A site built from helices and an exposed strand poses a mixed chemical problem: a binder must cover greasy side chains, satisfy backbone groups that would otherwise hydrogen-bond to water, and accommodate the charges nearby. Here the site belongs to a PqqD family protein from Myxococcia, and the binder is a nanobody. All structures, and all verdicts on whether binding rises, falls or holds, are computed rather than measured.

The target sequence is: MSGKQAKGGGKAKGGGKERRYRRHPDVAHRIIDGTAVIVVPATQSMHTLNEVGSFIWQSCEGKTEAEIVEAIVAEFEVDEATARADFAAFAADLIEKKMLVAQQE

The starting nanobody is: QVQLQESGGGLVQPGGSLRLSCAASGSTSSIFAIGWYRQVPGKERELVATIRSLGSPKFADSARGRFTISRGNAKNTVYLQMNNLKPEDTAVYYCWSTSFIDPGDETWGQGTQVTVSS

Modelled complex:
């Protein structure tokens, strides 16, 4: 059981913090028939996400851009450069709407 | 808000070509899909072609092989190249977009007329 060292594999993962994405802590959400429905108290709004946005929403917690882009490429027929650009735009919009945060961790 | 402006419509002979342009402005970072629908008077609008973020373009069966959809360098402009045009392609062509967020809140342009006259 002692092999469960929390320190990750590889050589120290660079040893520094990385930018990671998390759902905004103040939102509530539910997945209904594959669709993310998100209530945002800070802006007094409610939003739904389309199929691709809902996949990203469910996949993003605690992950870096690279990890999220890898998940997108594995799920959809899209190249890495396109997935990276499109994720960046999507994430920026969700951050502006207080649905997502990006933090150095 | 997103605003869409079409251009490039006109009169063309059967077998000819036209290139439609759609310029998107405003909150364009939220766009998931942008593309073209067309409408013949008295009928519902029908899909012609779309480009999606994180996915392959989609085409109506009637457009497959004759039409090509593409983005410009800035990604805020979408083109519909229409080749081998037929009289049945005569319609008003609308640029259309939907977003990752609240996909039911679609955006439509004002339309551009394409007339294919024998």
């Amino acid at each position: 059981m002692s092999g469960k060292q929390a320190k990750g594999g590889g050589k120290a993962k660079g040893g520094g913090k990385e930018r990671r994405y998390r759902r905004h802590p103040d939102v509530a959400h539910r997945i209904i028939d594959g669709t993310a429905v998100i209530v945002v108290p800070a802006t007094q709004s409610m939003h739904t996400l389309n199929e691709v946005g809902s996949f990203i929403w469910q996949s993003c917690e605690g992950k870096t851009e690279a990890e999220i882009v890898e998940a997108i490429v594995a799920e959809f027929e899209v190249d890495e450069a396109t997935a990276r650009a499109d994720f960046a735009a999507f994430a920026a919009d969700l951050i502006e709407k207080k649905m997502l945060v990006a933090q150095q961790e | 808000q997103v605003q869409l402006q079409e251009s490039g419509g006109g009169l063309v002979q059967p077998g000819g070509s036209l290139r439609l342009s759609c310029a998107a402005s405003g909150s364009t970072s939220s766009i998931f899909a942008i593309g073209w629908y067309r409408q013949v008077p008295g009928k519902e609008r029908e899909l012609v072609a779309t480009i999606r973020s994180l996915g392959s373009p989609k085409f109506a069966d009637s457009a497959r092989g004759r039409f090509t959809i593409s983005r410009g360098n800035a990604k805020n402009t979408v083109y519909l190249q229409m080749n081998n045009l037929k009289p049945e392609d005569t319609a008003v062509y609308y640029c259309w977009s939907t977003s990752f967020i609240d996909p039911g809140d679609e955006t439509w342009g004002q339309g551009t007329q394409v007339t294919v006259s024998s």

All three binding loops take part, numbered here sequentially along the chain rather than by an antibody scheme. In CDR1, F32 rests on target N50 and V52. In CDR2, S53 meets target D86, while L54 sits among the target's helical residues V52, I72, A83 and D86. CDR3 follows the target's strand into the adjoining loop, pairing the backbones of binder D102 and F100 with those of target T48 and N50. Each mutant is made from the best design so far, called the parent.

Judged against the parent, the S53A mutant's predicted hold on the target is firmer. Alanine lies against target D86 as serine did, and neighbouring binder L54 gains contact with target V78. The serine hydroxyl had no hydrogen bond to the target, so removing it may spare the cost of partly burying a polar group. S53A is carried forward.

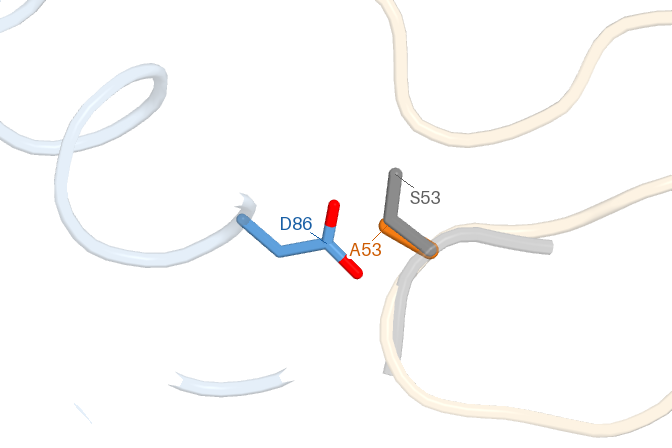
S53A is shown beside target D86, with the old side chain gray, the new one orange and the target residue blue. Here and below, any dashes link polar atoms that lie close in one sampled model; some don't hold up in repeat predictions, and the text doesn't count them.

As far as predicted binding goes, F100Y with D102L is severely detrimental. In the parent, F100 covers target V52 and F90, while D102 hydrogen-bonds to target H47 and T48. The mutant cannot be placed reliably on the target. Adding a hydroxyl to a greasy patch and removing a hydrogen-bonding carboxylate could each be costly, but their effects cannot be separated.

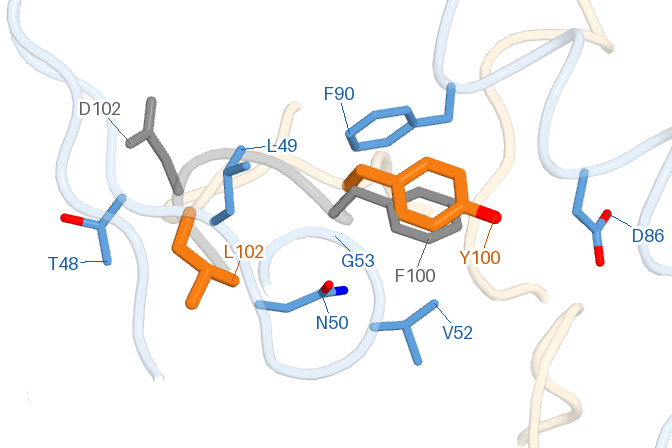
F100Y and D102L are shown with target T48, N50, V52 and F90.

The S99G mutant is predicted to keep its affinity. This CDR3 serine only grazes target N50, and glycine does the same, suggesting that the side chain contributes little. The parent is retained.

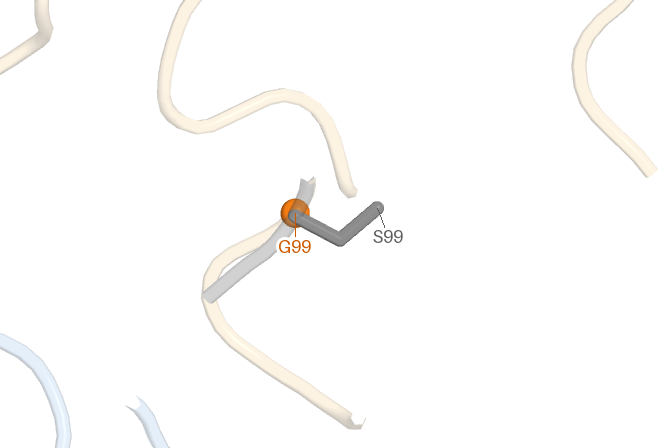
S99G is shown with no target residue near enough to draw.

Combining F32Y and I101G in the binder greatly weakens modelled binding, leaving no dependable bound arrangement. In the parent, I101 reaches from H47 and L49 on the target's strand to D93, L94 and K97 on a helix. Glycine removes that bridge and makes the loop more flexible, while tyrosine adds a hydroxyl to the ring beside target N50 and V52. Either could be responsible.

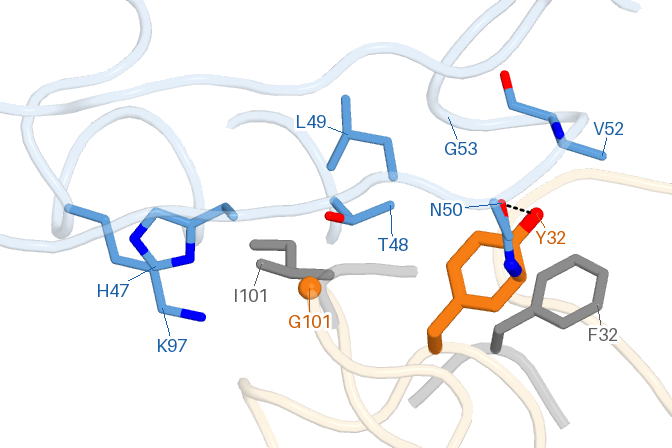
I101G and F32Y are shown with target H47, L49, N50, V52 and K97.

Compared with the parent, the F32L and F100S mutant has a far looser predicted hold. Both phenylalanines lean on target V52, and F100 also meets target F90. No trustworthy complex emerges, but losing both rings plausibly strips much of the cover from this hydrophobic surface.

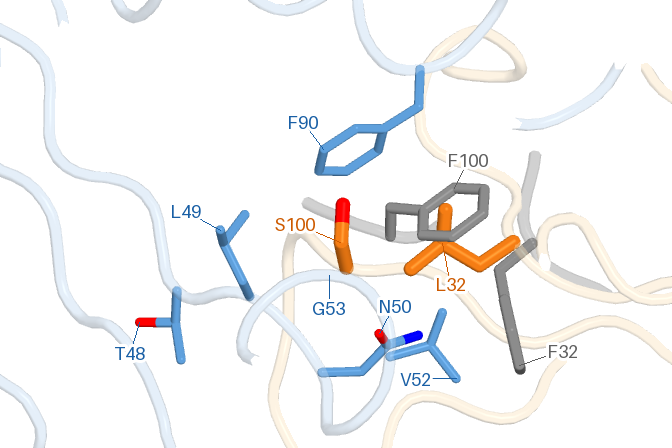
F100S and F32L are shown with target N50, V52 and F90.

For computed binding, S99G with D102W is highly detrimental. Tryptophan keeps the backbone pairing with target T48 but loses aspartate's other hydrogen bonds to target H47 and T48. The nanobody shifts: CDR3 picks up contacts, while binder A53 leaves target D86 and binder L54 leaves target V52 and I72. Since S99G alone is neutral, D102W is the likely cause.

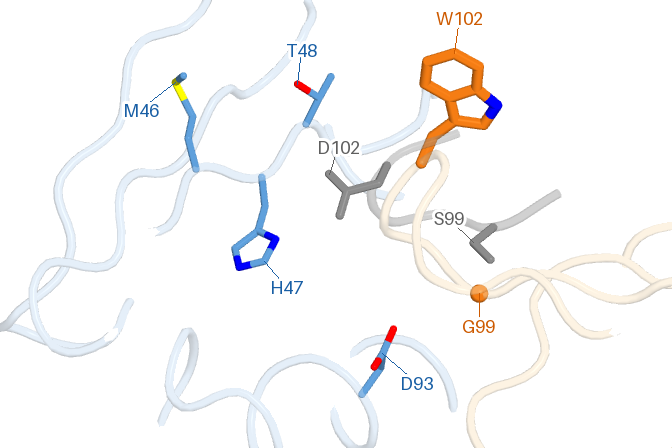
D102W and S99G are shown with target M46, H47, T48 and D93.

The S99K and P103T mutant is expected to lose much of its affinity. Binder P103 lies against target L49 and N50 in the parent, and its ring may brace CDR3 for backbone pairing. Threonine removes that constraint, while lysine adds bulk and charge near target N50. Without a reliable model of the complex, both explanations remain guesses.

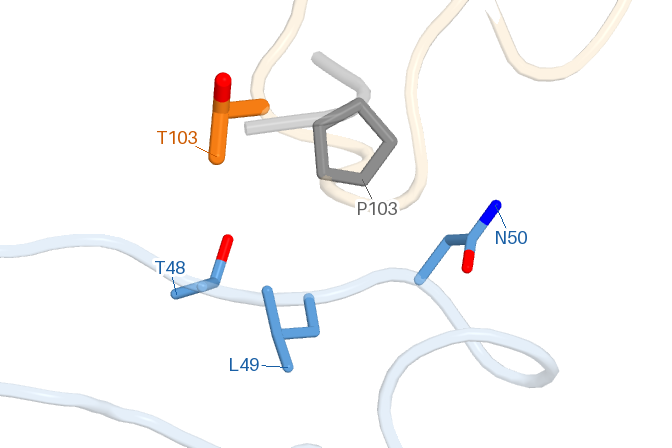
P103T is shown with target T48, L49 and N50, with the mutant laid onto the parent's pose.

Introducing A53K and D102E sharply weakens predicted binding, and the nanobody finds no convincing placement. Lysine might seem a natural partner for target D86, and glutamate preserves the charge beside target H47. Yet both are longer than the residues they replace, so crowding at binder position 53 or spoiled hydrogen-bond geometry at 102 could outweigh suitable charges.

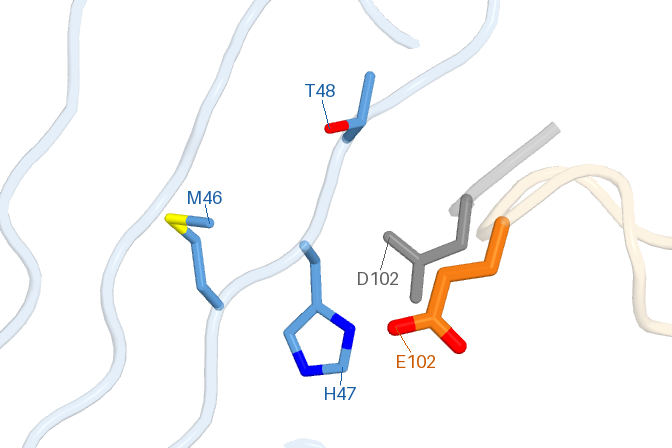
D102E is shown with target M46, H47 and T48.

Against the parent, the S29E mutant's modelled hold is neither firmer nor looser. Like serine, glutamate at this CDR1 position only brushes target A89, F90 and D93. It probably stays in water, where its charge matters little. The parent still carries S53A alone.

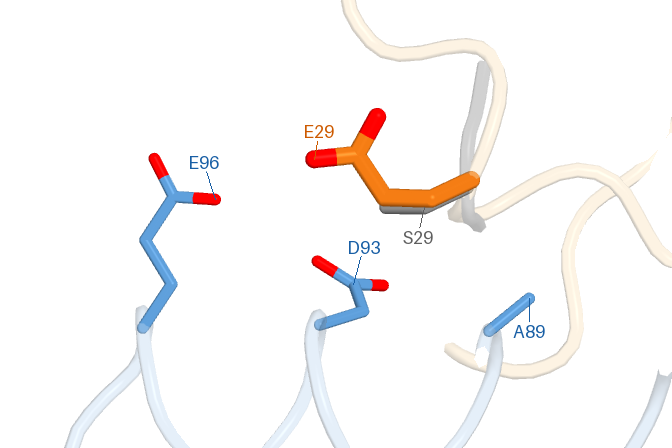
S29E is shown with target A89, D93 and E96.

In terms of predicted binding, S29R with G104D is beneficial. Where serine hardly reached the helix, arginine lies along target A92 and forms a salt bridge with target E96. Binder position 104 makes no lasting target contact before or after. The arginine offers the visible explanation, but an indirect effect of the aspartate cannot be excluded. Both substitutions join the parent.

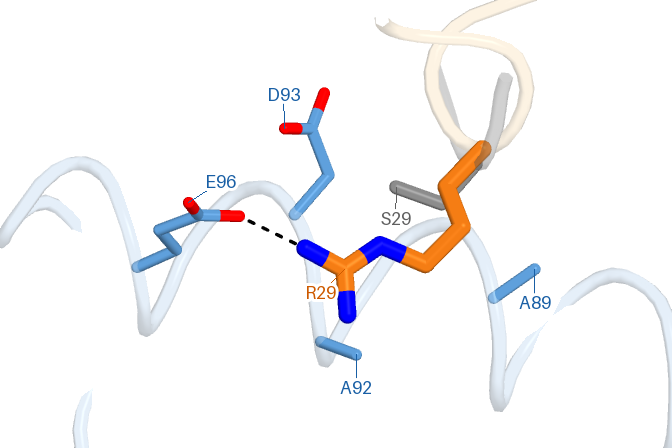
S29R is shown with target A89, A92, D93 and E96.

The F32S mutant loses affinity in the prediction. Serine makes a hydrogen bond to target N50 but gives up the ring's packing against target N50 and V52. A hydrogen bond that must compete with water apparently does not repay the lost hydrophobic contact.

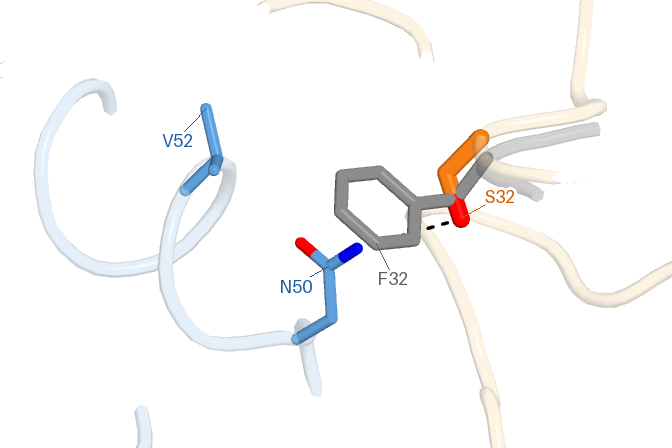
F32S is shown with target N50 and V52.

Making the reversions R29S and A53S in the binder greatly weakens computed binding. The contact with target A92 and salt bridge to target E96 vanish, S53 only skims target A85 and D86, and binder L54 loses its backbone hydrogen bond to target D86. This fits the earlier preference for alanine, though both reversions may contribute. G104D, still present, cannot sustain the gains alone.

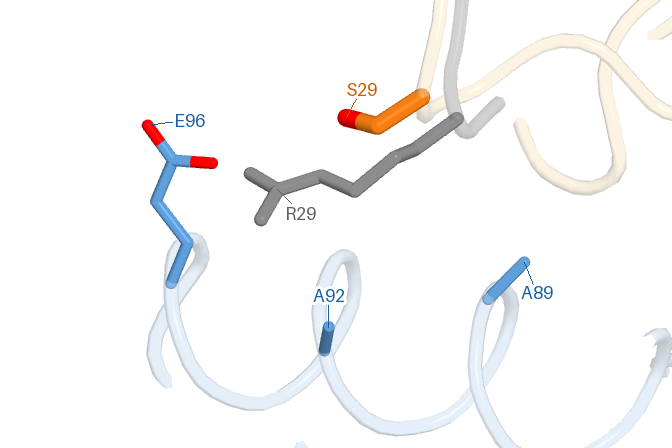
R29S is shown with target A89, A92 and E96.

Relative to the parent, the S56E and F100I mutant's expected hold is looser. Isoleucine keeps the backbone bond to target N50 and contact with target F90, but no longer reaches target V52. In CDR2, position 56 loses its faint touch on target E77, and both A53's packing and L54's hydrogen bond with target D86 disappear. A branched side chain may fill the ring's space poorly, although S56E could share the blame.

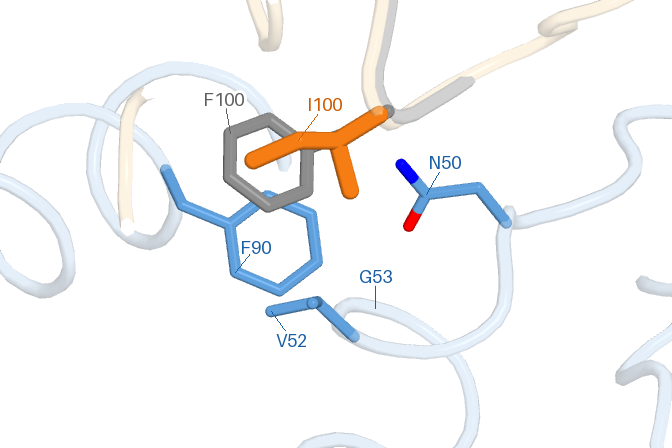
F100I is shown with target N50, V52, G53 and F90.

As far as modelled binding goes, R29N is neutral. Asparagine gives up target A92 and the salt bridge to target E96, settling on target A89 instead. Meanwhile binder L54 gains target F76, and binder I101 gains target M99. Either the salt bridge is worth little or these contacts compensate for it. The parent keeps arginine.

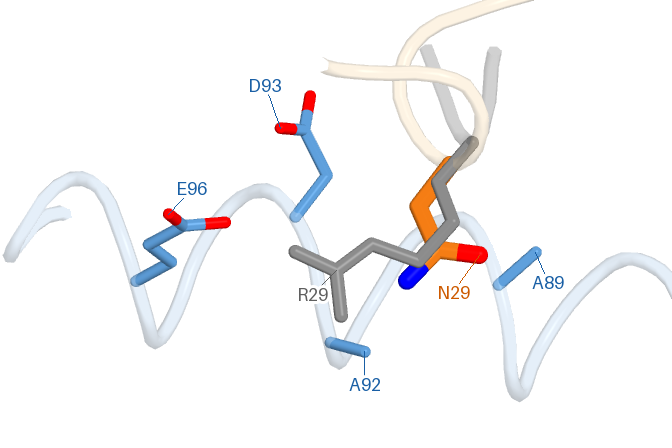
R29N is shown with target A89, A92, D93 and E96.

The R29N and F100W mutant is predicted to gain affinity. Because R29N alone is neutral, the credit probably belongs to tryptophan. It preserves phenylalanine's backbone bond to target N50 and packing with target V52 and F90, so the larger ring may simply cover the same patch more fully. Binder N29 rests on target A89 and A92, without a salt bridge. Both substitutions are carried forward.

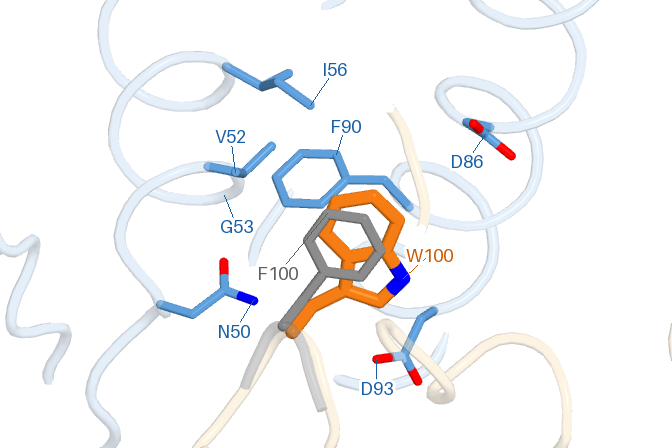
F100W is shown with target N50, V52, I56 and F90.

Placing N29Y and A53L in the binder weakens predicted binding. Tyrosine keeps target A92 but trades target A89 for D93, and leucine touches target D86 as alanine did. Larger side chains may shield these carboxylates from water without compensating hydrogen bonds, but the contacts do not single out either substitution.

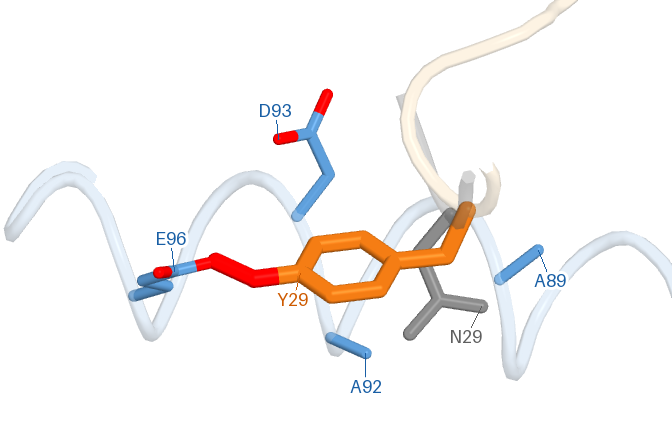
N29Y is shown with target A89, A92, D93 and E96.

Judged against the parent, the L54W and P103T mutant's computed hold is far looser. Tryptophan retains leucine's partners, adds target I56, F87 and F90, and hydrogen-bonds to the backbone of target A83. Threonine still meets target N50, and binder R71 gains a salt bridge to target D86. These richer contacts do not explain the loss. The pocket may be overfilled, or CDR3 may need its proline, which is also missing from the earlier unfavorable P103T mutant.

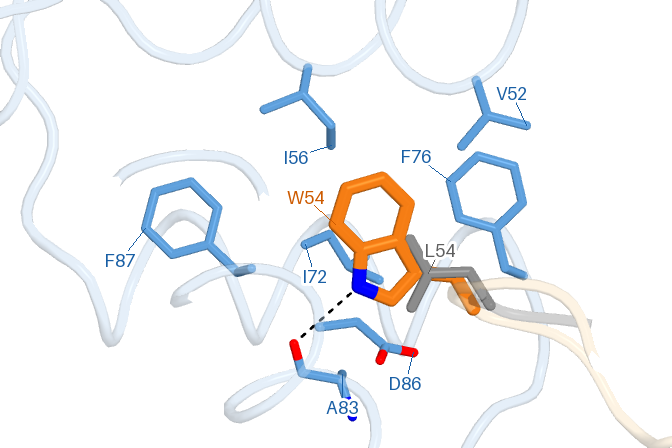
L54W is shown with target V52, I56, I72, F76, A83, D86 and F87.

The S99G mutant, made from the current parent, keeps its predicted affinity. Serine and glycine again make only glancing contact with target N50, so this side chain seems dispensable beside W100 too. The substitution is not kept.

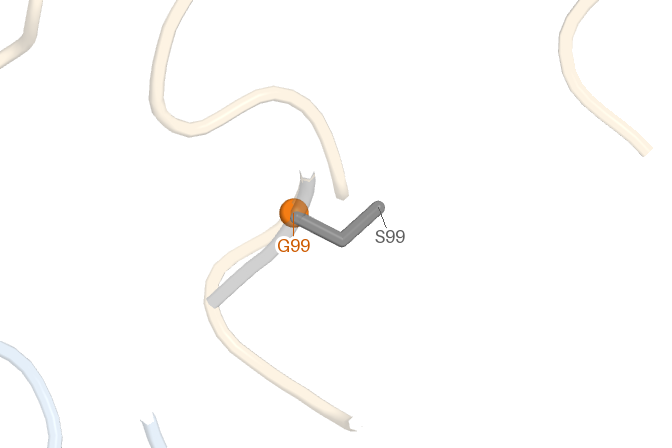
S99G is shown without target residues, as none lies close enough.

The best design overall carries S29N, S53A, F100W and G104D. Its interface is modelled with confidence, and it is predicted to bind far better than the starting nanobody.

Its sequence is: QVQLQESGGGLVQPGGSLRLSCAASGSTNSIFAIGWYRQVPGKERELVATIRALGSPKFADSARGRFTISRGNAKNTVYLQMNNLKPEDTAVYYCWSTSWIDPDDETWGQGTQVTVSS

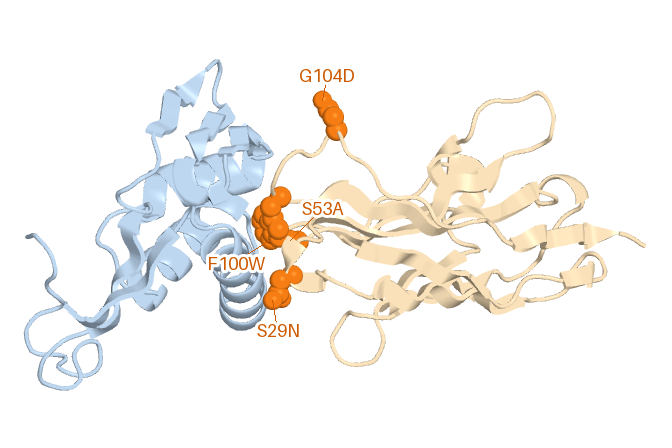
The whole final complex is shown with the target pale blue, the binder pale orange and the side chains that differ from the start as orange spheres.

The predictions favor a binder that pairs its CDR3 backbone with target T48 and N50 and covers the adjacent hydrophobic surface. Binder position 100 does best with a large aromatic, tryptophan, against target V52 and F90, supported by phenylalanine at 32. Binder I101 bridges strand and helix, D102 supplies a short hydrogen-bonding side chain at target H47, L54 fills the space between helices, and P103 may steady the loop. These four look worth keeping, although each is changed only alongside another substitution.

Beside target D86, the predictions favor a small nonpolar alanine at binder position 53. Position 29 accepts varied polar side chains, and 99 accepts serine or glycine. The predictions argue against shrinking the hydrophobic anchors, lengthening the side chains at 53 or 102, and assuming that an added hydrogen bond, salt bridge or contact must improve predicted binding.